The target is a putative hypoxanthine phosphoribosyltransferase from Methanosarcinales.

Target sequence: MRQESLVTKYDYDFENDSIFFYGSNKKYRSSIDLDGIILDIGEDDQIMAIEILDASNRFNLAKEDLRNIKYFEARIEVSEENIRLTMKMSVNKRNKLVDKGLDALGLNSINLPISTQGIELNC

Starting antibody Fv, numbered sequentially along each chain: VH: QVQLVQSGAEVKKPGASVKVSCKASGYTFTNNAINWMRQAPGQGLEWMGWIRVAPGYTTYADKFQGRVTFTLDTSISTAYMELSRLRSDDTAVYYCARGPGFSSLYLEYWGQGTLVTVSS VL: DVVMTQSPLSLPVTLGQPASISCRSSQSLLYSSGKNYLHWYLQKPGQSPQLLIYLGSNRASGVPDRFSGSGSGTDFTLKISRVEAEDVGVYYCMQAVGGRITFGQGTKLEIK

A model of the two together, with the target as the first chain:
């Protein structure tokens, strides 16, 4: 089994400049905000979705570029005290792939179990 | 411009159900959370829950669990709140609202409210 | 559940004078990002609530600069530097931590 991605789709809200990575049938439990990167958590303590607010500014891209995401990956590291998120994204800009990275750190505010989770999406 | 337009006032008898609509415009309806609140006469705001349009998650406040259902008709960009087994203390103005982006961290846009009166 | 407690619940104010409203949460709303997830709304008579202040201290679009939010953690304050007639209504603090929204009881501001 090559991969069972926790997310299978993305949408870009051009008006509000937010990206939403999703595609799970998990039952929602709660959300955690990592400084404007919101993790939706399922009842199984797995990440269901990732929302990135103010996305064009965070990635230093034009809003139009975010309509052309080709690749996304994230690593979510949960410790007793913290959640660390490391993301990589590739967009097609004028027929060339442009790679961007983004990190976030926040509290493990809902006491998720210690774990490491990986997400990968090819568009 | 983001707008939320709700259905008109309703008068219901105890034991009936009511279905309030919230039609959205000015944004892509497919990936937003719509929150529902109510406000009884002379009382404060009370959160009832939300529905995320895609992939259709719902959460309900404990007080309303089992009596309220949120649904969507994405073909007409409309969210619905249905409250069953109405009682006189369900008389209130019902609001839909959403925040920026796909989450509801704070509620920037509100519908105009729908008065539901439950009387014998 | 996060309990939001406002004081005062009734606030008569002389036109042109300052006003101050307090909101206390039962748990900290300060996250490691440095953001406070506390928001303020005004409901004018006969209207829907409108966002005034988000994330502790940021004024929403179109909100006059006489409104300011301050505080951190569990204790927050909304201030109006000089009350105008259009400021009459009920003020609510609100939080949405964990995807569950709770409001304060409301503070009714009136011109005396």
């Amino acid at each position: 089994m090559r991969q069972e991605s926790l997310v299978t789709k993305y949408d870009y809200d051009f008006e509000n400049d937010s990206i939403f990575f999703y595609g799970s049938n998990k039952k929602y439990r709660s959300s955690i905000d990592l400084d404007g990167i919101i993790l939706d958590i399922g009842e199984d303590d797995q990440i269901m979705a990732i929302e990135i607010l103010d996305a064009s500014n965070r990635f230093n891209l034009a809003k139009e570029d975010l309509r052309n995401i080709k690749y996304f990956e994230a690593r979510i590291e949960v410790s007793e005290e913290n959640i660390r998120l490391t993301m990589k994204m590739s967009v097609n800009k004028r027929n060339k792939l442009v790679d961007k990275g983004l990190d976030a750190l926040g509290l493990n505010s809902i006491n998720l179990p210690i774990s490491t989770q990986g997400i990968e999406l090819n568009c | 411009q983001v707008q939320l337009v709700q259905s008109g006032a309703e008068v219901k008898k105890p034991g009936a159900s009511v279905k309030v609509s919230c039609k959205a415009s000015g944004y892509t309806f497919t990936n937003n959370a719509i929150n529902w609140m109510r406000q009884a006469p002379g009382q404060g705001l009370e959160w009832m829950g939300w529905i995320r349009v895609a992939p259709g998650y719902t959460t309900y406040a404990d007080k309303f669990q089992g009596r309220v259902t949120f649904t969507l008709d994405t073909s007409i960009s409309t969210a619905y709140m249905e409250l069953s087994r109405l009682r006189s203390d369900d008389t209130a103005v019902y609001y839909c609202a959403r925040g920026p982006g796909f989450s509801s961290l704070y509620l920037e846009y509100w519908g105009q409210g729908t008065l539901v009166t439950v009387s014998s | 559940d996060v309990v939001m407690t406002q004081s005062p619940l009734s606030l008569p104010v002389t036109l042109g004078q300052p006003a101050s409203i307090s909101c206390r949460s039962s748990q900290s709303l300060l996250y490691s990002s440095g953001k406070n997830y506390l928001h303020w709304y005004l409901q004018k008579p006969g209207q829907s609530p409108q966002l005034l202040i988000y994330l502790g201290s940021n004024r929403a679009s179109g909100v006059p600069d006489r409104f300011s939010g301050s505080g951190s953690g569990t204790d927050f304050t909304l201030k109006i530097s000089r009350v105008e007639a259009e400021d009459v209504g009920v003020y609510y603090c609100m939080q949405a931590v964990g995807g569950r929204i709770t409001f304060g009881q409301g503070t009714k501001l009136e011109i005396k």

All structures and binding outcomes here are computational predictions, and none has been measured.

## Round 1: heavy-chain S103A

S103A likely makes the binder neither tighter nor looser than the starting design, which remains the incumbent. In CDR-H3, S103 hydrogen-bonds to target E51 through both backbone and side chain. Alanine keeps only the backbone bond, so the hydroxyl appears dispensable.

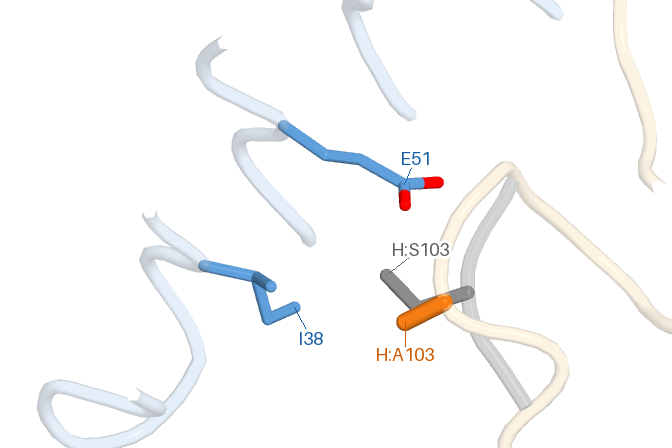
Heavy-chain S103A near target I38 and E51, with the old side chain gray, the new one orange and target residues blue. The close-ups each come from a single predicted structure, whose polar contacts are dashed; some don't hold up in repeat predictions, and the text doesn't count them.

## Round 2: heavy-chain L105E

Computed for L105E: much weaker binding to the target. The CDR-H3 leucine rests against target L53, whereas the glutamate variant cannot be placed reliably. A plausible cause is the cost of burying a charge against a hydrophobic side chain.

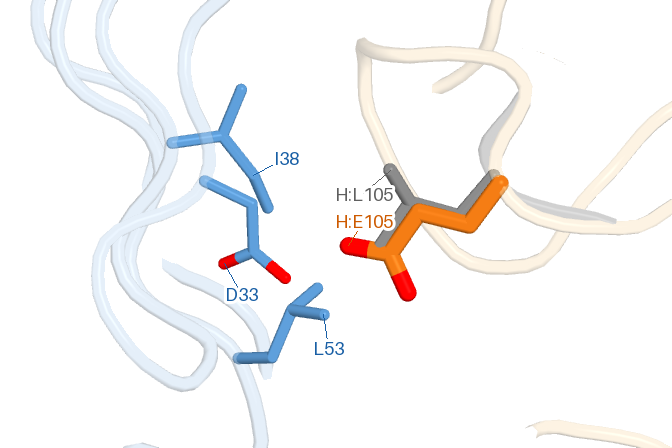
Heavy-chain L105E, laid onto the earlier design's pose, near target D33, I38 and L53.

## Round 3: heavy-chain P55W

For P55W, the predicted binding verdict is strongly unfavorable. P55 in CDR-H2 only grazes target Y22 and S24, and the tryptophan variant yields no trustworthy model of the complex. The large indole probably needs more room than this site offers.

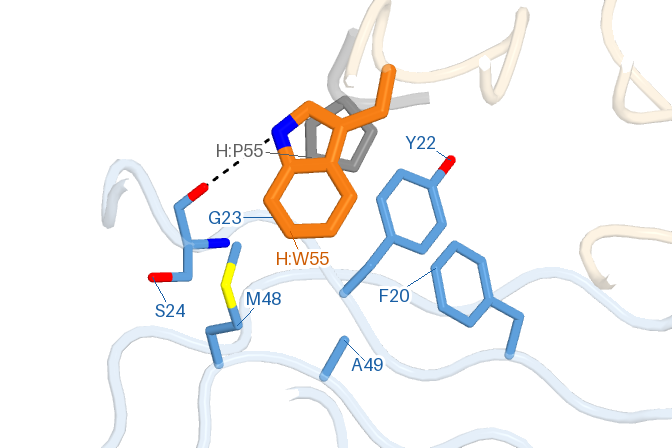
Heavy-chain P55W near target F20, Y22, S24 and M48.

## Round 4: heavy-chain R52L

The R52L variant is likely to bind far less avidly than the incumbent. R52 in CDR-H2 lies against target F20 and forms a salt bridge with target D40. The variant's binding geometry is uncertain, but leucine cannot supply that charge pairing, which may explain the loss.

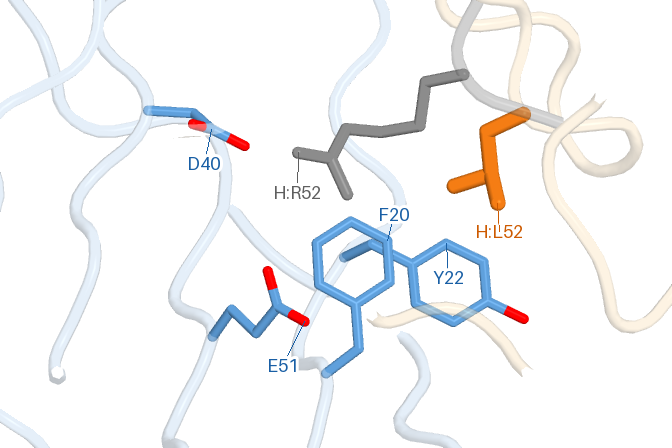
Heavy-chain R52L near target F20, Y22, D40 and E51.

## Round 5: heavy-chain R98H

R98H is probably indistinguishable from the incumbent in predicted binding. Neither residue at this CDR-H3 position holds a lasting contact with the target. Elsewhere, heavy-chain Y57 gains a hydrogen bond to the backbone of target S24, without evident benefit.

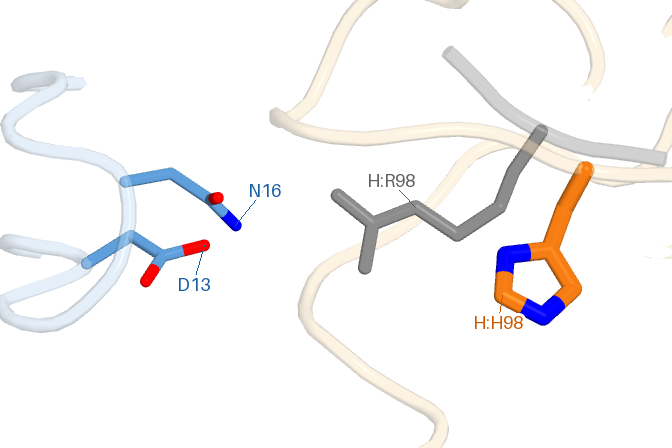
Heavy-chain R98H with target D13 and N16.

## Round 6: light-chain S33H

S33H is expected to leave binding neither tighter nor looser. The CDR-L1 serine has no stable target partner, while the larger histidine reaches target D54. The added contact seems to be worth little, and serine stays.

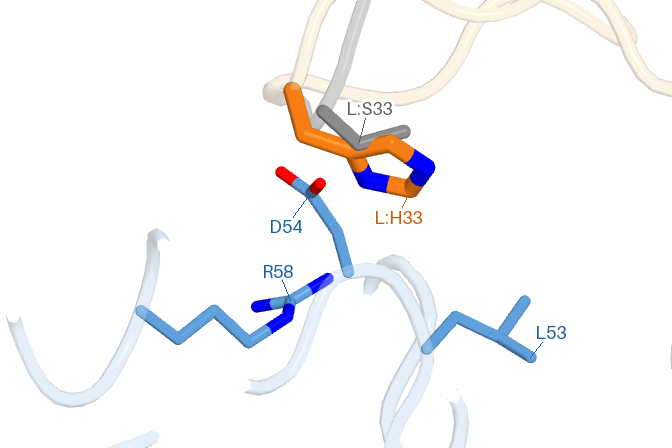
Light-chain S33H near target L53, D54 and R58, with the old binder laid onto the new pose.

## Round 7: heavy-chain G101L

Computed for G101L: essentially unaltered binding. G101 in CDR-H3 brushes target D13, N16 and E51, and leucine settles against N16. There appears to be room for a side chain, but these polar neighbors may offer a hydrocarbon little reward.

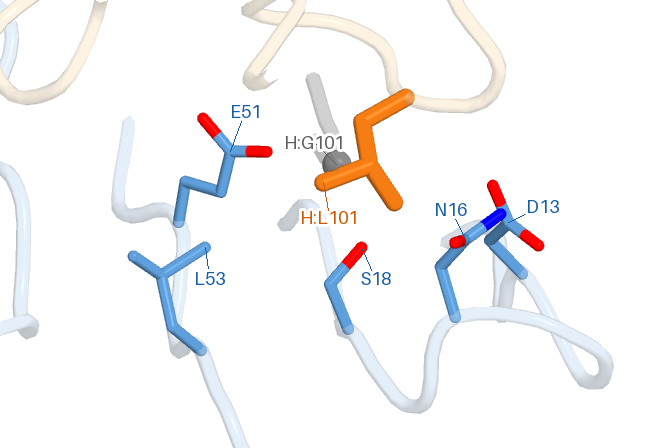
Heavy-chain G101L near target D13, N16 and E51.

## Round 8: heavy-chain L105W

Looking at L105W, the modelled verdict is neutral. Tryptophan preserves leucine's contact with target L53, and heavy-chain R52 gains a salt bridge to target E51. Set beside L105E, this suggests that hydrophobic character matters more than size here. Leucine is retained.

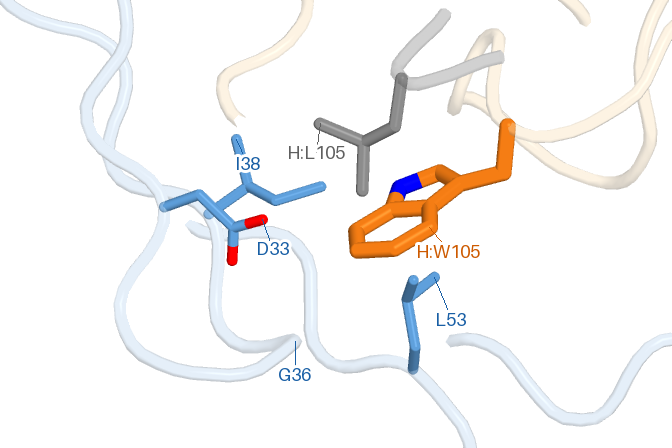
Heavy-chain L105W near target D33, G36, I38 and L53.

## Round 9: heavy-chain R98K

The R98K variant is likely to bind about as well as the incumbent. Lysine keeps the positive charge and, like arginine and histidine, makes no persistent target contact. That may be why all three perform alike.

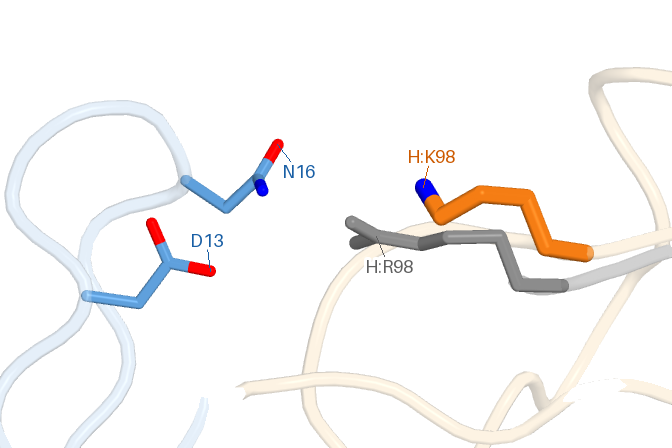
Heavy-chain R98K with target D13 and N16.

## Round 10: light-chain G98Q

G98Q is predicted to bind far more tightly than the incumbent, and replaces it. G98 in CDR-L3 only skims target Y28 and S31. Q98 packs against target I110, and its backbone hydrogen-bonds to target S30 and to the backbone of target S31. Glycine could offer the same backbone groups, so glutamine may help by making the loop less flexible as well as by adding surface.

Elsewhere, heavy-chain N31 meets target D13, and light-chain S33 gains backbone and side-chain hydrogen bonds to target D35. The benefit may therefore extend across the interface.

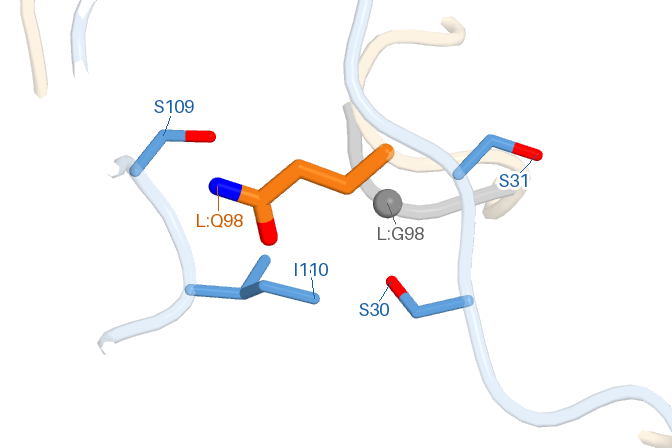
Light-chain G98Q near target S30, S31, S109 and I110.

## Round 11: light-chain Y31Q

Y31Q likely makes the antibody a tighter binder, and joins G98Q in the incumbent. Y31 in CDR-L1 lies against target D33 and D35, whereas glutamine touches only D33. Light-chain Y37 switches its hydrogen bond from target D35 to D33, and light-chain S33 trades its bonds to D35 for simple packing. Heavy-chain L105 also gains contact with target I38. A slimmer polar residue may let the loop settle better against these acidic side chains.

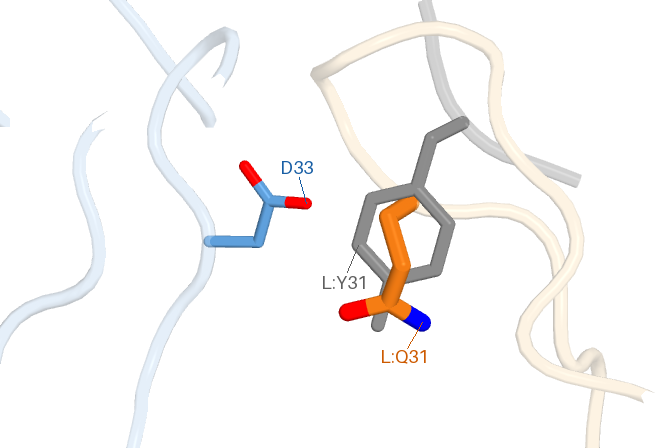
Light-chain Y31Q near target D33, with the old binder laid onto the new pose.

## Round 12: light-chain A96S

Computed for A96S: no appreciable change in binding. Neither alanine nor serine at this CDR-L3 position steadily engages the target, so the added hydroxyl presumably has nothing to contribute across the interface. Alanine stays.

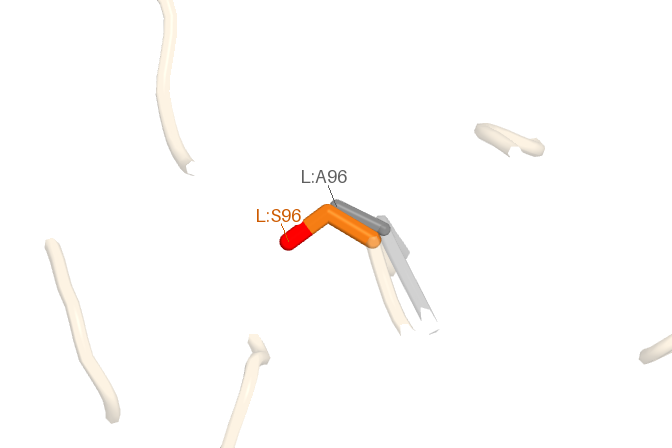
Light-chain A96S, with no target residue close enough to be drawn.

## Round 13: heavy-chain F102H

For F102H, the predicted verdict is neutral. F102 in CDR-H3 contacts target D11, D13, S18, F20 and E51. Histidine retains only the packing against F20 and the backbone hydrogen bond to E51. Meanwhile, heavy-chain P100 meets target N16, and the light-chain Q98 backbone bonds to target Y28. These gains may offset the losses, or the retained contacts may be the ones that matter. Phenylalanine is kept.

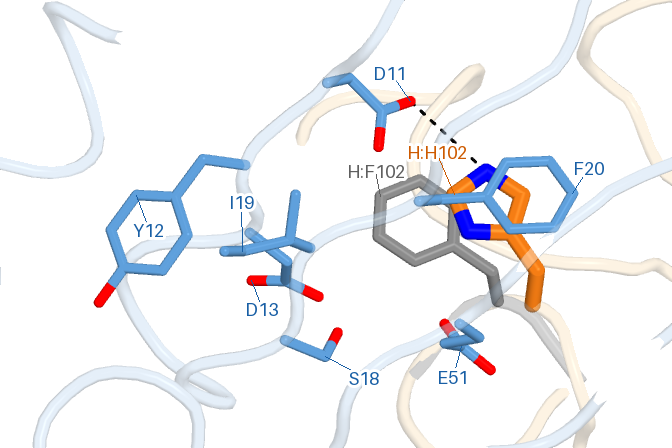
Heavy-chain F102H near target D11, D13, S18, F20 and E51.

## Round 14: light-chain G99L

The G99L variant is expected to bind less avidly than the incumbent, and is set aside. G99 in CDR-L3 lightly touches target Y28 and S31. Leucine reaches target I38, but heavy-chain L105 loses that same partner. Heavy-chain T59 also parts from target Y28, and light-chain Q31 from target D33.

In exchange, heavy-chain P100 and L105 meet target N16 and L53, respectively, and light-chain S32 hydrogen-bonds to target D35. The added bulk seems to push the interface into a poorer arrangement.

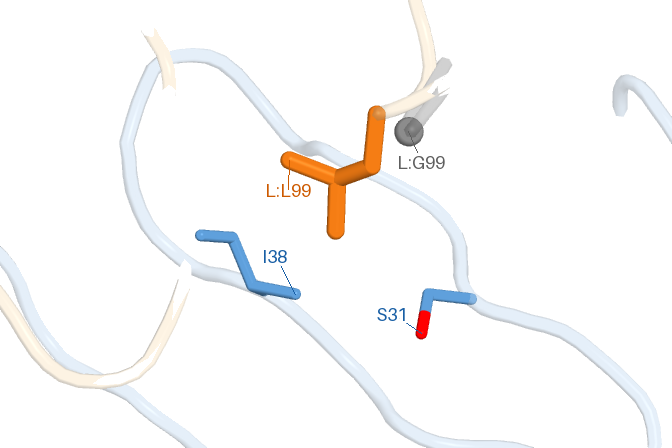
Light-chain G99L near target S31 and I38, with the old binder laid onto the new pose.

## Round 15: heavy-chain P55A

P55A is probably tighter than the incumbent, by prediction, and is carried forward. Proline at this stage rests on target Y22, while alanine contacts both F20 and Y22. Neighboring heavy-chain A54 also reaches F20, and heavy-chain N31 gains a hydrogen bond to target D13. Together with P55W, this suggests that a small residue lets CDR-H2 approach the aromatic pair more closely.

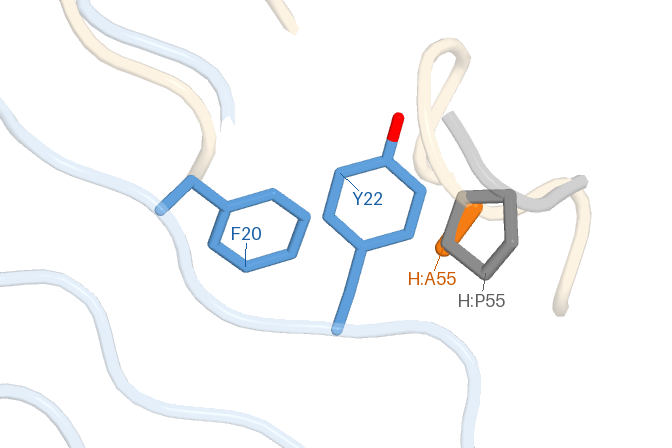
Heavy-chain P55A near target F20 and Y22.

## Round 16: heavy-chain S103A

Repeated on the current incumbent, S103A likely makes binding neither tighter nor looser. Again the side-chain hydrogen bond to target E51 disappears and the backbone bond survives. The hydroxyl may gain little by exchanging water for this partner. Serine stays.

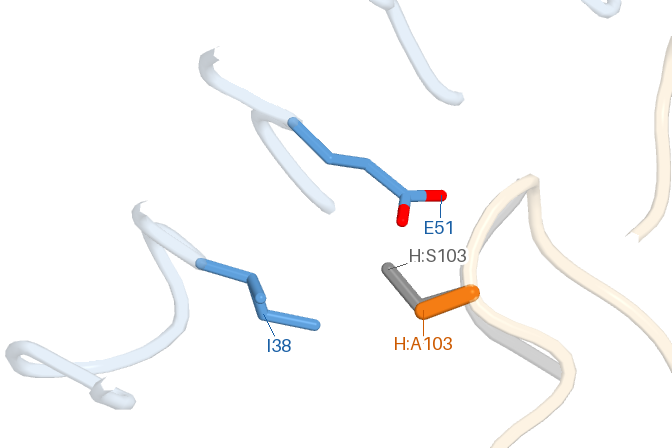
Heavy-chain S103A near target I38 and E51.

## The resulting design

The best design combines light-chain Y31Q + G98Q with heavy-chain P55A, and is predicted to bind far more tightly than the starting antibody.

Final sequence: VH: QVQLVQSGAEVKKPGASVKVSCKASGYTFTNNAINWMRQAPGQGLEWMGWIRVAAGYTTYADKFQGRVTFTLDTSISTAYMELSRLRSDDTAVYYCARGPGFSSLYLEYWGQGTLVTVSS VL: DVVMTQSPLSLPVTLGQPASISCRSSQSLLQSSGKNYLHWYLQKPGQSPQLLIYLGSNRASGVPDRFSGSGSGTDFTLKISRVEAEDVGVYYCMQAVQGRITFGQGTKLEIK

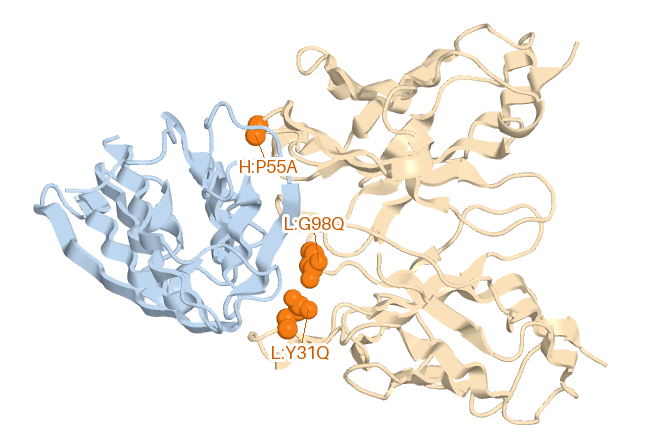
The whole final complex, with the target pale blue, the binder pale orange and the mutated side chains as orange spheres.

## What the target wants

In the heavy chain, the predictions favor arginine at 52 to pair with target D40, and a small residue at 55, beside A54, against target F20 and Y22. Heavy-chain W50, Y57 and T59 contact target Y28, although no mutation tests them. Heavy-chain positions 102 and 103 hold target E51 through their backbones, accepting phenylalanine or histidine at 102 and serine or alanine at 103. Position 105 suits a hydrophobic side chain near target I38 and L53.

In the light chain, the predictions favor glutamine at 98, with its backbone bonded to target Y28, S30 and S31 and packing against I110. They also prefer glutamine to tyrosine at 31, within a polar CDR-L1 surface facing target D33 and D35.

The models argue against losing the heavy-chain R52 salt bridge, placing an acid at heavy-chain 105, or adding bulk at heavy-chain 55 or light-chain 99. An extra contact alone, as at heavy-chain 101 or light-chain 33, need not improve predicted binding.